Designing a helical minibinder against DNA-deoxyinosine glycosylase

This site on DNA-deoxyinosine glycosylase from Pseudomonadota mixes exposed hydrophobic side chains with lysines and arginines, much of it spread over loops. A binder has to cover the greasy patches while leaving the neighboring charges either paired or in water.

The target sequence: MADNELTGLAPNCLPTAKVLVLGSMPGVASLKQQQYYGHPRNAFWPIMASLLQFPLSLSYPERLARLQQQGVALWDVIGRCQRQGSLDSAIRAEQANDFTSLFARLPQLRAIAFNGAKAGQSFQRRVLPVAALPLGVSLLYLPSTSPAHASLSFQQKLIEWQKLSAFLSS

The 78-residue starting binder: SNLSFEENVSYYYRLLVGYALAGNREMMERTTDDMLRRHSEVEVLDLMEKQSDRAIDEDLAGIMWDVMRVVLEKLKNQ

The predicted pose of the binder on its target:
């Protein structure tokens, strides 16, 4: 019972999504707040506000609605953990989220944008072996918005993240 | 602590992941209490972000999930 209390965030998407943004796994701040990219210094929301032209002062539900309206979906590659077998040891298998089901719900998907290298690595290792990538979908490898990734300035990250805009306008 | 940020990442990672692998909830909790006493909440969140990256590299994301659960429980009780 207690082992089911901590789960990853549900996907935030509409069937009209054109770009799926994936993190590797949710952070503690995001799980505490039950909000994507909840760390107060994460650049994700400032970047999206700039690219999608909405005020950063919007409430979280309003920010999510703006992503949805403009064709941006959110999820993470690793969204849950379950104990393996009957062993009481700390051996646990990470589980990637079910992307076969998600892709079936997103017939207009044009790109998957990886928020940081670990998201791309995890997707390649855990998802591609068991879920077919939809035909014609581009993969974008974007710098992490996490405050722990400090090698690029906000403007440098914004320039790289602007690449997703090409997939939203068509 | 006099450790650098990256040294703290490694120090707490080794302890928390090690205790999680051993199933030692009591020591996970005591280590978390020590971390929260010595560091601000924002700094702990920063440490945990780097620890998660390392756990993914080491195929220990599931163990890190247990560590995150303990830390989250402690943060909710403050």
């Amino acid at each position: 019972m207690a082992d089911n209390e901590l789960t990853g965030l549900a996907p935030n998407c509409l069937p009209t999504a054109k770009v799926l943004v994936l993190g590797s796994m949710p952070g503690v701040a995001s799980l505490k707040q039950q909000q994507y990219y909840g760390h107060p210094r994460n650049a994700f929301w400032p970047i999206m506000a700039s690219l999608l032209q909405f005020p950063l002062s919007l409430s979280y539900p309003e920010r999510l609605a703006r992503l949805q309206q403009q064709g941006v979906a959110l999820w993470d590659v690793i969204g849950r953990c379950q104990r393996q077998g009957s062993l009481d040891s700390a051996i646990r298998a990470e589980q990637a989220n079910d992307f076969t089901s998600l892709f079936a719900r997103l017939p207009q998907l044009r790109a998957i944008a990886f928020n940081g290298a670990k998201a791309g690595q995890s997707f390649q290792r855990r998802v591609l072996p068991v879920a077919a990538l939809p035909l014609g979908v581009s993969l974008l490898y974007l710098p992490s918005t996490s405050p722990a990734h400090a090698s690029l300035s906000f403007q440098q990250k914004l320039i790289e993240w602007q690449k997703l805009s090409a997939f939203l306008s068509s | 602590s006099n450790l650098s940020f990256e040294e703290n990442v490694s120090y707490y990672y080794r302890l928390l992941v090690g205790y999680a692998l051993a199933g030692n909830r009591e020591m996970m909790e005591r280590t978390t209490d020590d971390m929260l006493r010595r560091h601000s909440e924002v700094e702990v969140l920063d440490l945990m972000e780097k620890q998660s990256d390392r756990a993914i590299d080491e195929d220990l994301a599931g163990i890190m999930w247990d560590v995150m659960r303990v830390v989250l429980e402690k943060l909710k009780n403050q």

The structures and binding effects described here all came from evaluating computer-modelled interfaces, and none was measured. The starting binder met the target with helices 3 and 4 and the loop between them. Each variant was made from the best design so far and compared with it, and edited positions always belong to the binder.

The first variant combined L to Q at position 21, V to A at position 42 and E to M at position 73. L21 in helix 1 had grazed target A90, V42 in helix 3 had brushed target H39 and R41, and E73 in helix 4 had no steady partner. It ranked far lower, and no reliable pose emerged. Such marginal contacts don't explain the drop, though the binder's own packing may have suffered.

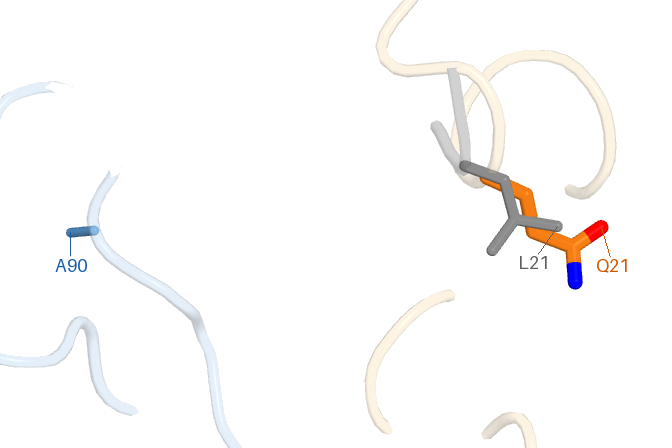
L to Q at position 21 near target A90, with the old side chain gray, the new one orange and the target's residues blue. Here and below, any dashes link polar atoms that lie close in one sampled model; the discussion ignores those that don't recur across predictions.

Next came A to N at position 61 in helix 4, where alanine had rested against target E94 and made a backbone hydrogen bond to it. The modelled interaction got weaker. Asparagine touched target I78 and E94 and hydrogen-bonded to R126, but the backbone bond was gone. A larger polar group may fit poorly here.

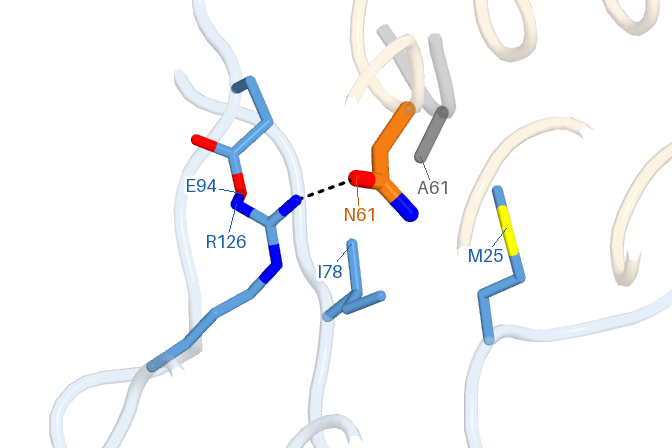
A to N at position 61, with target M25, I78, E94 and R126.

Helix 3 then received V to F at position 42, M to G at position 48 and K to T at position 50. V42 had skimmed target H39 and R41, while M48 had leaned on target V28 and K50 on target A148. Together the edits were predicted to destabilize the complex severely, and the binder could not be placed with confidence. Glycine removes packing and loosens helices, making it a plausible but unisolated cause.

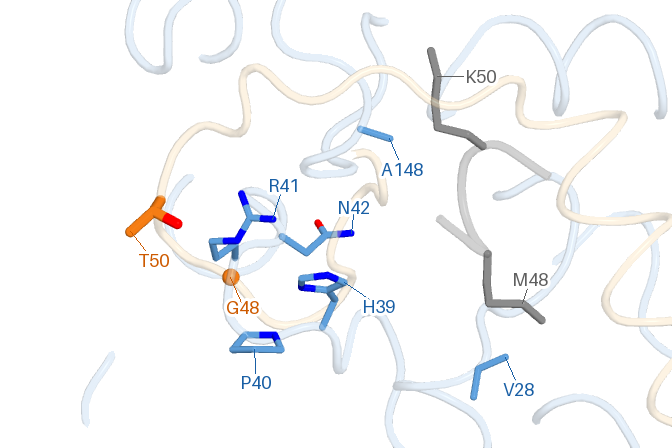
K to T at position 50 and M to G at position 48, laid onto the earlier design's pose near target V28 and A148.

L to E at position 72 changed a helix 4 residue that had lain against target L31 and K32. This variant ranked much lower and had no dependable pose. Although glutamate could in principle pair with the lysine, this spot probably needs nonpolar contact with the leucine and the lysine's carbon chain.

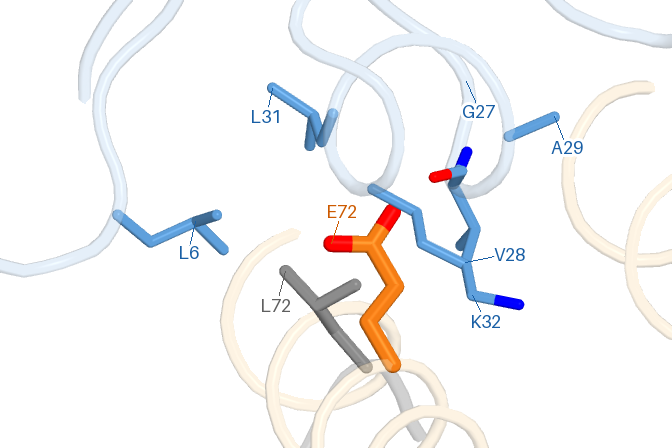
L to E at position 72, laid onto the earlier design's pose near target L6, V28, L31 and K32.

Another variant joined E to D at position 49, D to A at position 66 and L to M at position 72. E49 had hydrogen-bonded to target S146, D66 had formed a salt bridge with target R92, and L72 had covered target L31 and K32. It ranked higher, and all three edits were carried forward. D49 and M72 kept their predecessors' partners, while A66 gave up the bridge and only grazed target D88. Elsewhere, binder K76 reached target K32, binder R69 approached the like-charged target R83, and binder A61 lost its backbone bond. These contacts don't clearly explain the gain, and no single edit can be credited.

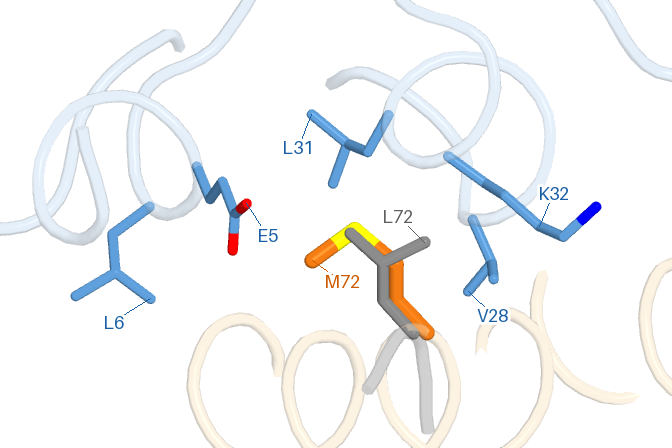
L to M at position 72, with target L6, V28, L31 and K32.

W to L at position 65 replaced a helix 4 ring that had spread over target L6, T7, G8, M25, P26, L31, G79 and C81. The modelled interaction weakened. Leucine reached only target M25, P26, G79 and R80, and binder D49 and D53 lost their hydrogen bonds. Despite some new contacts elsewhere, the smaller side chain apparently could not replace the indole's broad surface.

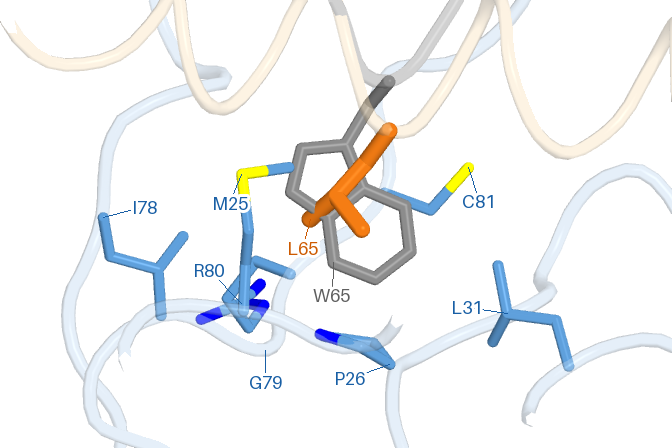
W to L at position 65, with target M25, P26, G79, R80 and C81.

In helix 3, I to V at position 56 altered a residue nestled against target M25, I78 and K118. The edit was predicted to destabilize the complex. Valine, one carbon smaller, only skimmed those residues, suggesting that isoleucine's extra reach mattered.

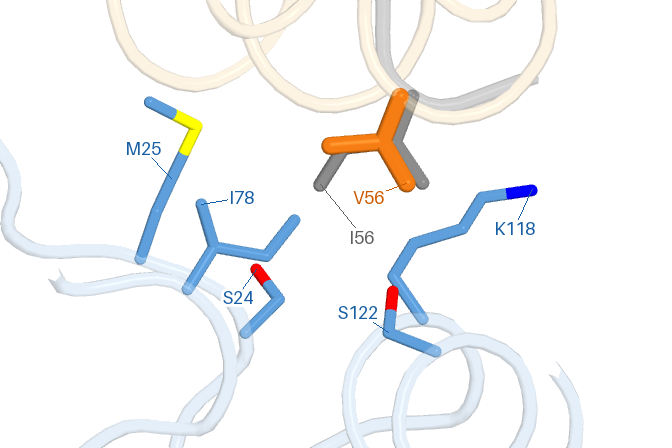
I to V at position 56, with target M25, I78, K118 and S122.

The next variant carried M to I at position 48, D to E at position 49 and D to E at position 53. M48 had touched target V28, D49 had hydrogen-bonded to target S146, and D53 had contacted target K118 and hydrogen-bonded to H149. It ranked lower. All those partners were retained and binder A61 regained its backbone bond, so the contacts leave the result unexplained.

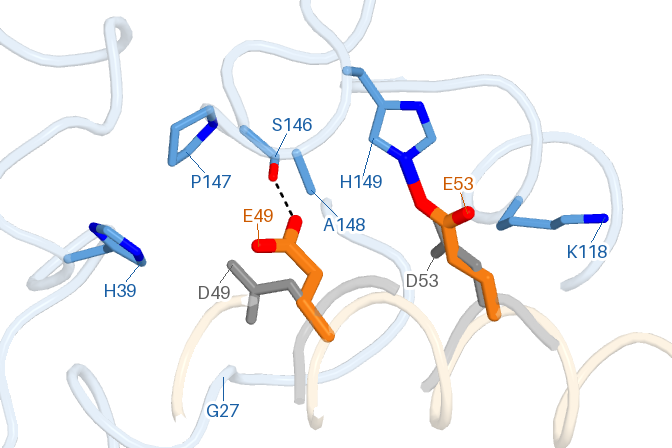
D to E at positions 49 and 53, with target K118, S146 and H149.

V to T at position 42 was then tried with D to E at position 49 and I to V at position 56. V42 had lightly touched target H39, P40 and R41, D49 had bonded to target S146, and I56 had sat against target M25, I78 and K118. The modelled interaction became far weaker, with no trustworthy pose. The drop exceeded that for valine 56 alone, so the other edits probably added to it.

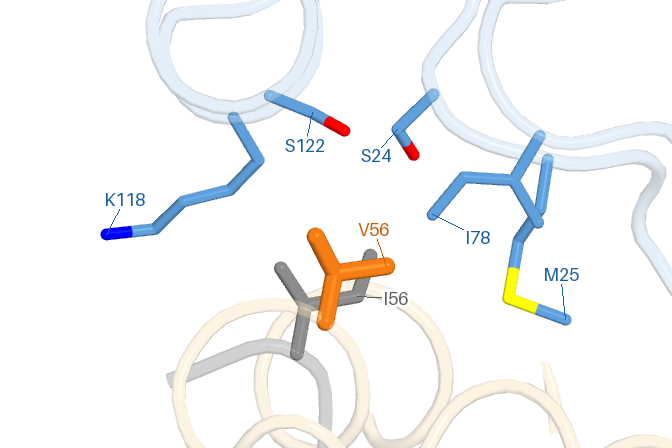
I to V at position 56, shown beside target S24, M25, I78 and K118.

L to W at position 45 put an aromatic ring where leucine in helix 3 had met target V28, A29 and H39. The variant ranked lower. Tryptophan added target P40, while binder D49 lost its hydrogen bond and binder K76 left target K32. The bulky ring may have nudged the helices out of their best fit.

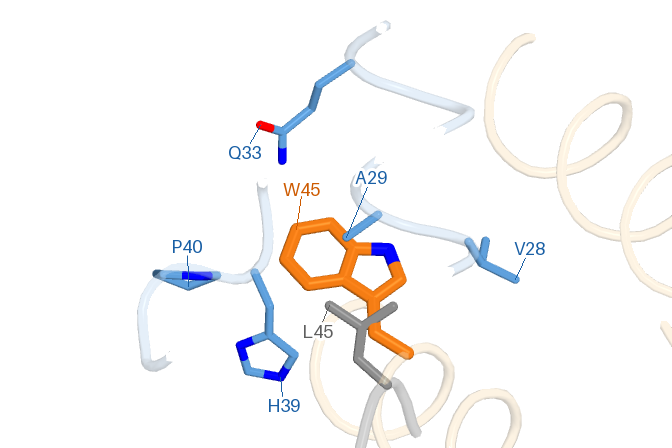
L to W at position 45, with target V28, A29, H39 and P40.

With A to G at position 61, the edit fell on an alanine that by now only brushed target M25, I78 and R126. It was predicted to destabilize the complex greatly, even though glycine restored the backbone bond to target E94. Since asparagine also did worse, alanine probably offered a useful combination of small size and helix stability.

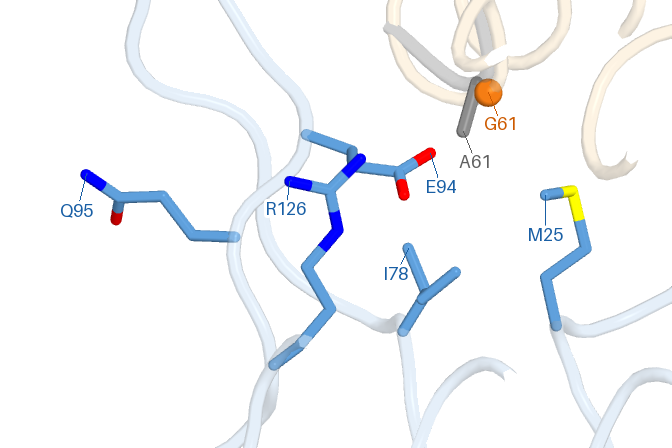
A to G at position 61, with target M25, I78, E94 and R126.

L to Y at position 45 again replaced the leucine lying on target V28, A29 and H39. The modelled interaction got stronger, and this became the best design so far. Like tryptophan, tyrosine added target P40 and cost binder D49 its hydrogen bond, so the extra contact alone cannot explain the difference. Its smaller ring may have settled more easily onto the same patch.

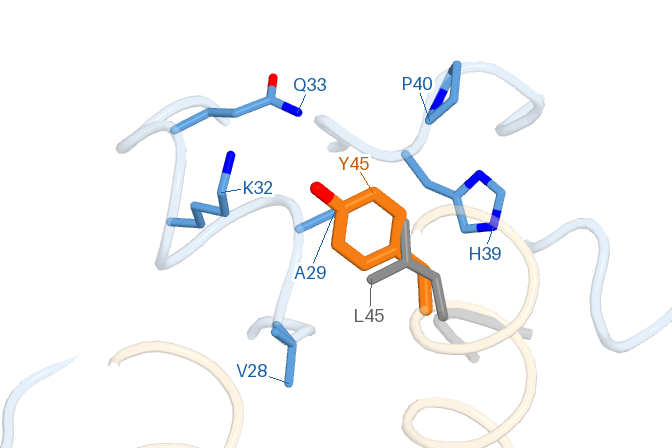
L to Y at position 45, with target V28, A29, H39 and P40.

M to L at position 72 restored the starting residue where methionine had contacted target L31 and K32. It ranked higher and was kept. Leucine now also reached target L6 and V28, and binder W65 picked up target I78, although binder K76 lost its contact. The branched side chain likely filled this patch better, which suggests that methionine had not driven the earlier three-edit gain.

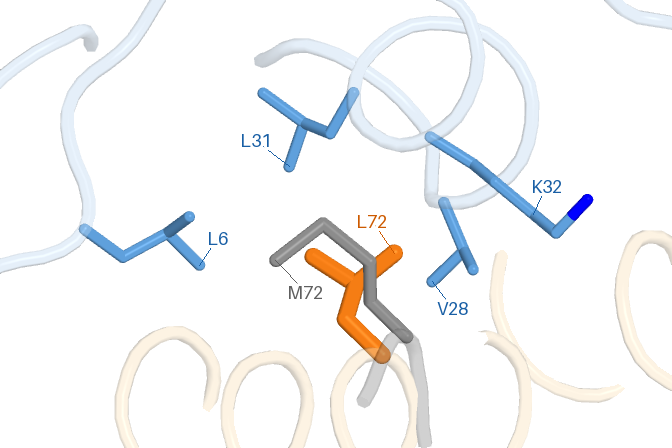
M to L at position 72, with target L6, V28, L31 and K32.

One turn further along helix 4, L to H at position 75 changed a residue resting on target K32. The variant ranked far lower, and its binding pose was uncertain. A polar imidazole is probably a poor substitute for leucine against the lysine's carbon chain.

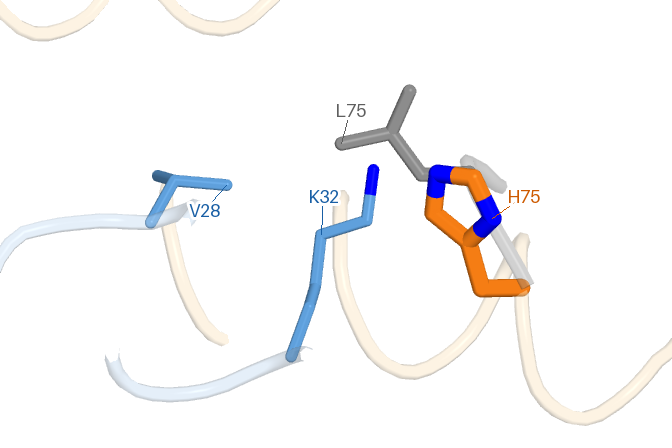
L to H at position 75, with target V28 and K32.

D to S at position 46 replaced a helix 3 aspartate that had hydrogen-bonded to target H39 and formed a salt bridge with R41. The ranking was essentially unchanged, so aspartate stayed. Serine kept the hydrogen bond without the bridge, and binder V42 settled against target P40. Either the bridge contributed little or the new packing offset its loss.

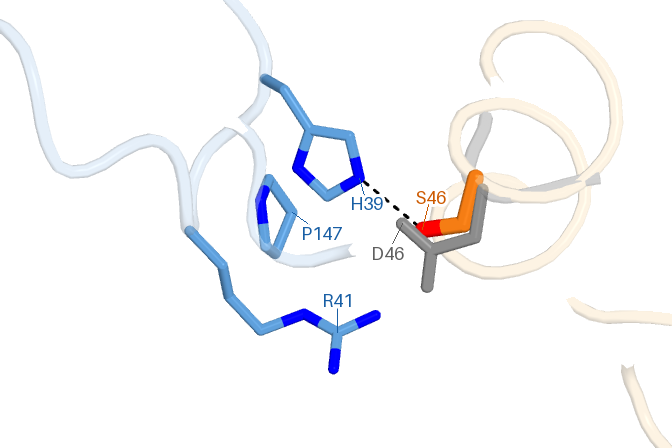
D to S at position 46, with target H39, R41 and P147.

The overall best design carried L to Y at position 45, E to D at position 49 and D to A at position 66. It ranked far higher than the start, with a confidently predicted interface.

Its sequence: SNLSFEENVSYYYRLLVGYALAGNREMMERTTDDMLRRHSEVEVYDLMDKQSDRAIDEDLAGIMWAVMRVVLEKLKNQ

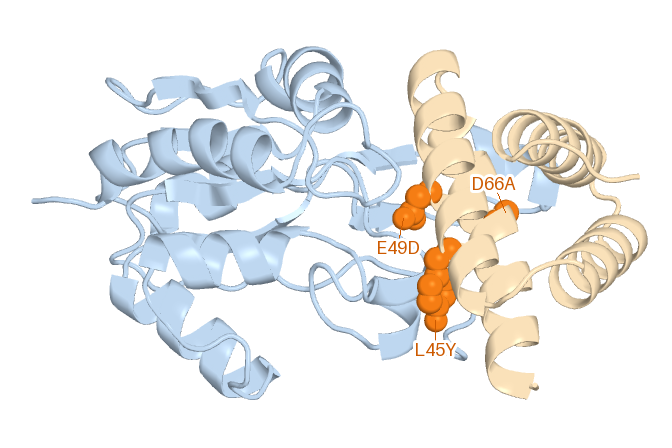
The whole final complex, with the target pale blue, the binder pale orange and the side chains that differ from the start as orange spheres.

For this target, the predictions favored a closely fitted nonpolar face. Tryptophan at binder position 65 spanned target L6, M25, P26 and I78 through C81, with isoleucine at 56 and alanine at 61 also meeting target M25 and I78. Tyrosine was the best residue tried at binder position 45, over target V28, A29, H39 and P40, and leucines were preferred at 72 and 75, beside target K32. Aspartate at 49 and alanine at 66 were supported only as part of a group.

Around that face, binder E41, D46, D57 and D59 paired with target K32, R41, K118 and R125/R126, respectively, although the only one of these bridges tested, from position 46, appeared dispensable. The predictions argued against shrinking binder positions 56 or 65, placing glycine or asparagine at 61, enlarging 45 to tryptophan, or putting polar side chains at 72 or 75.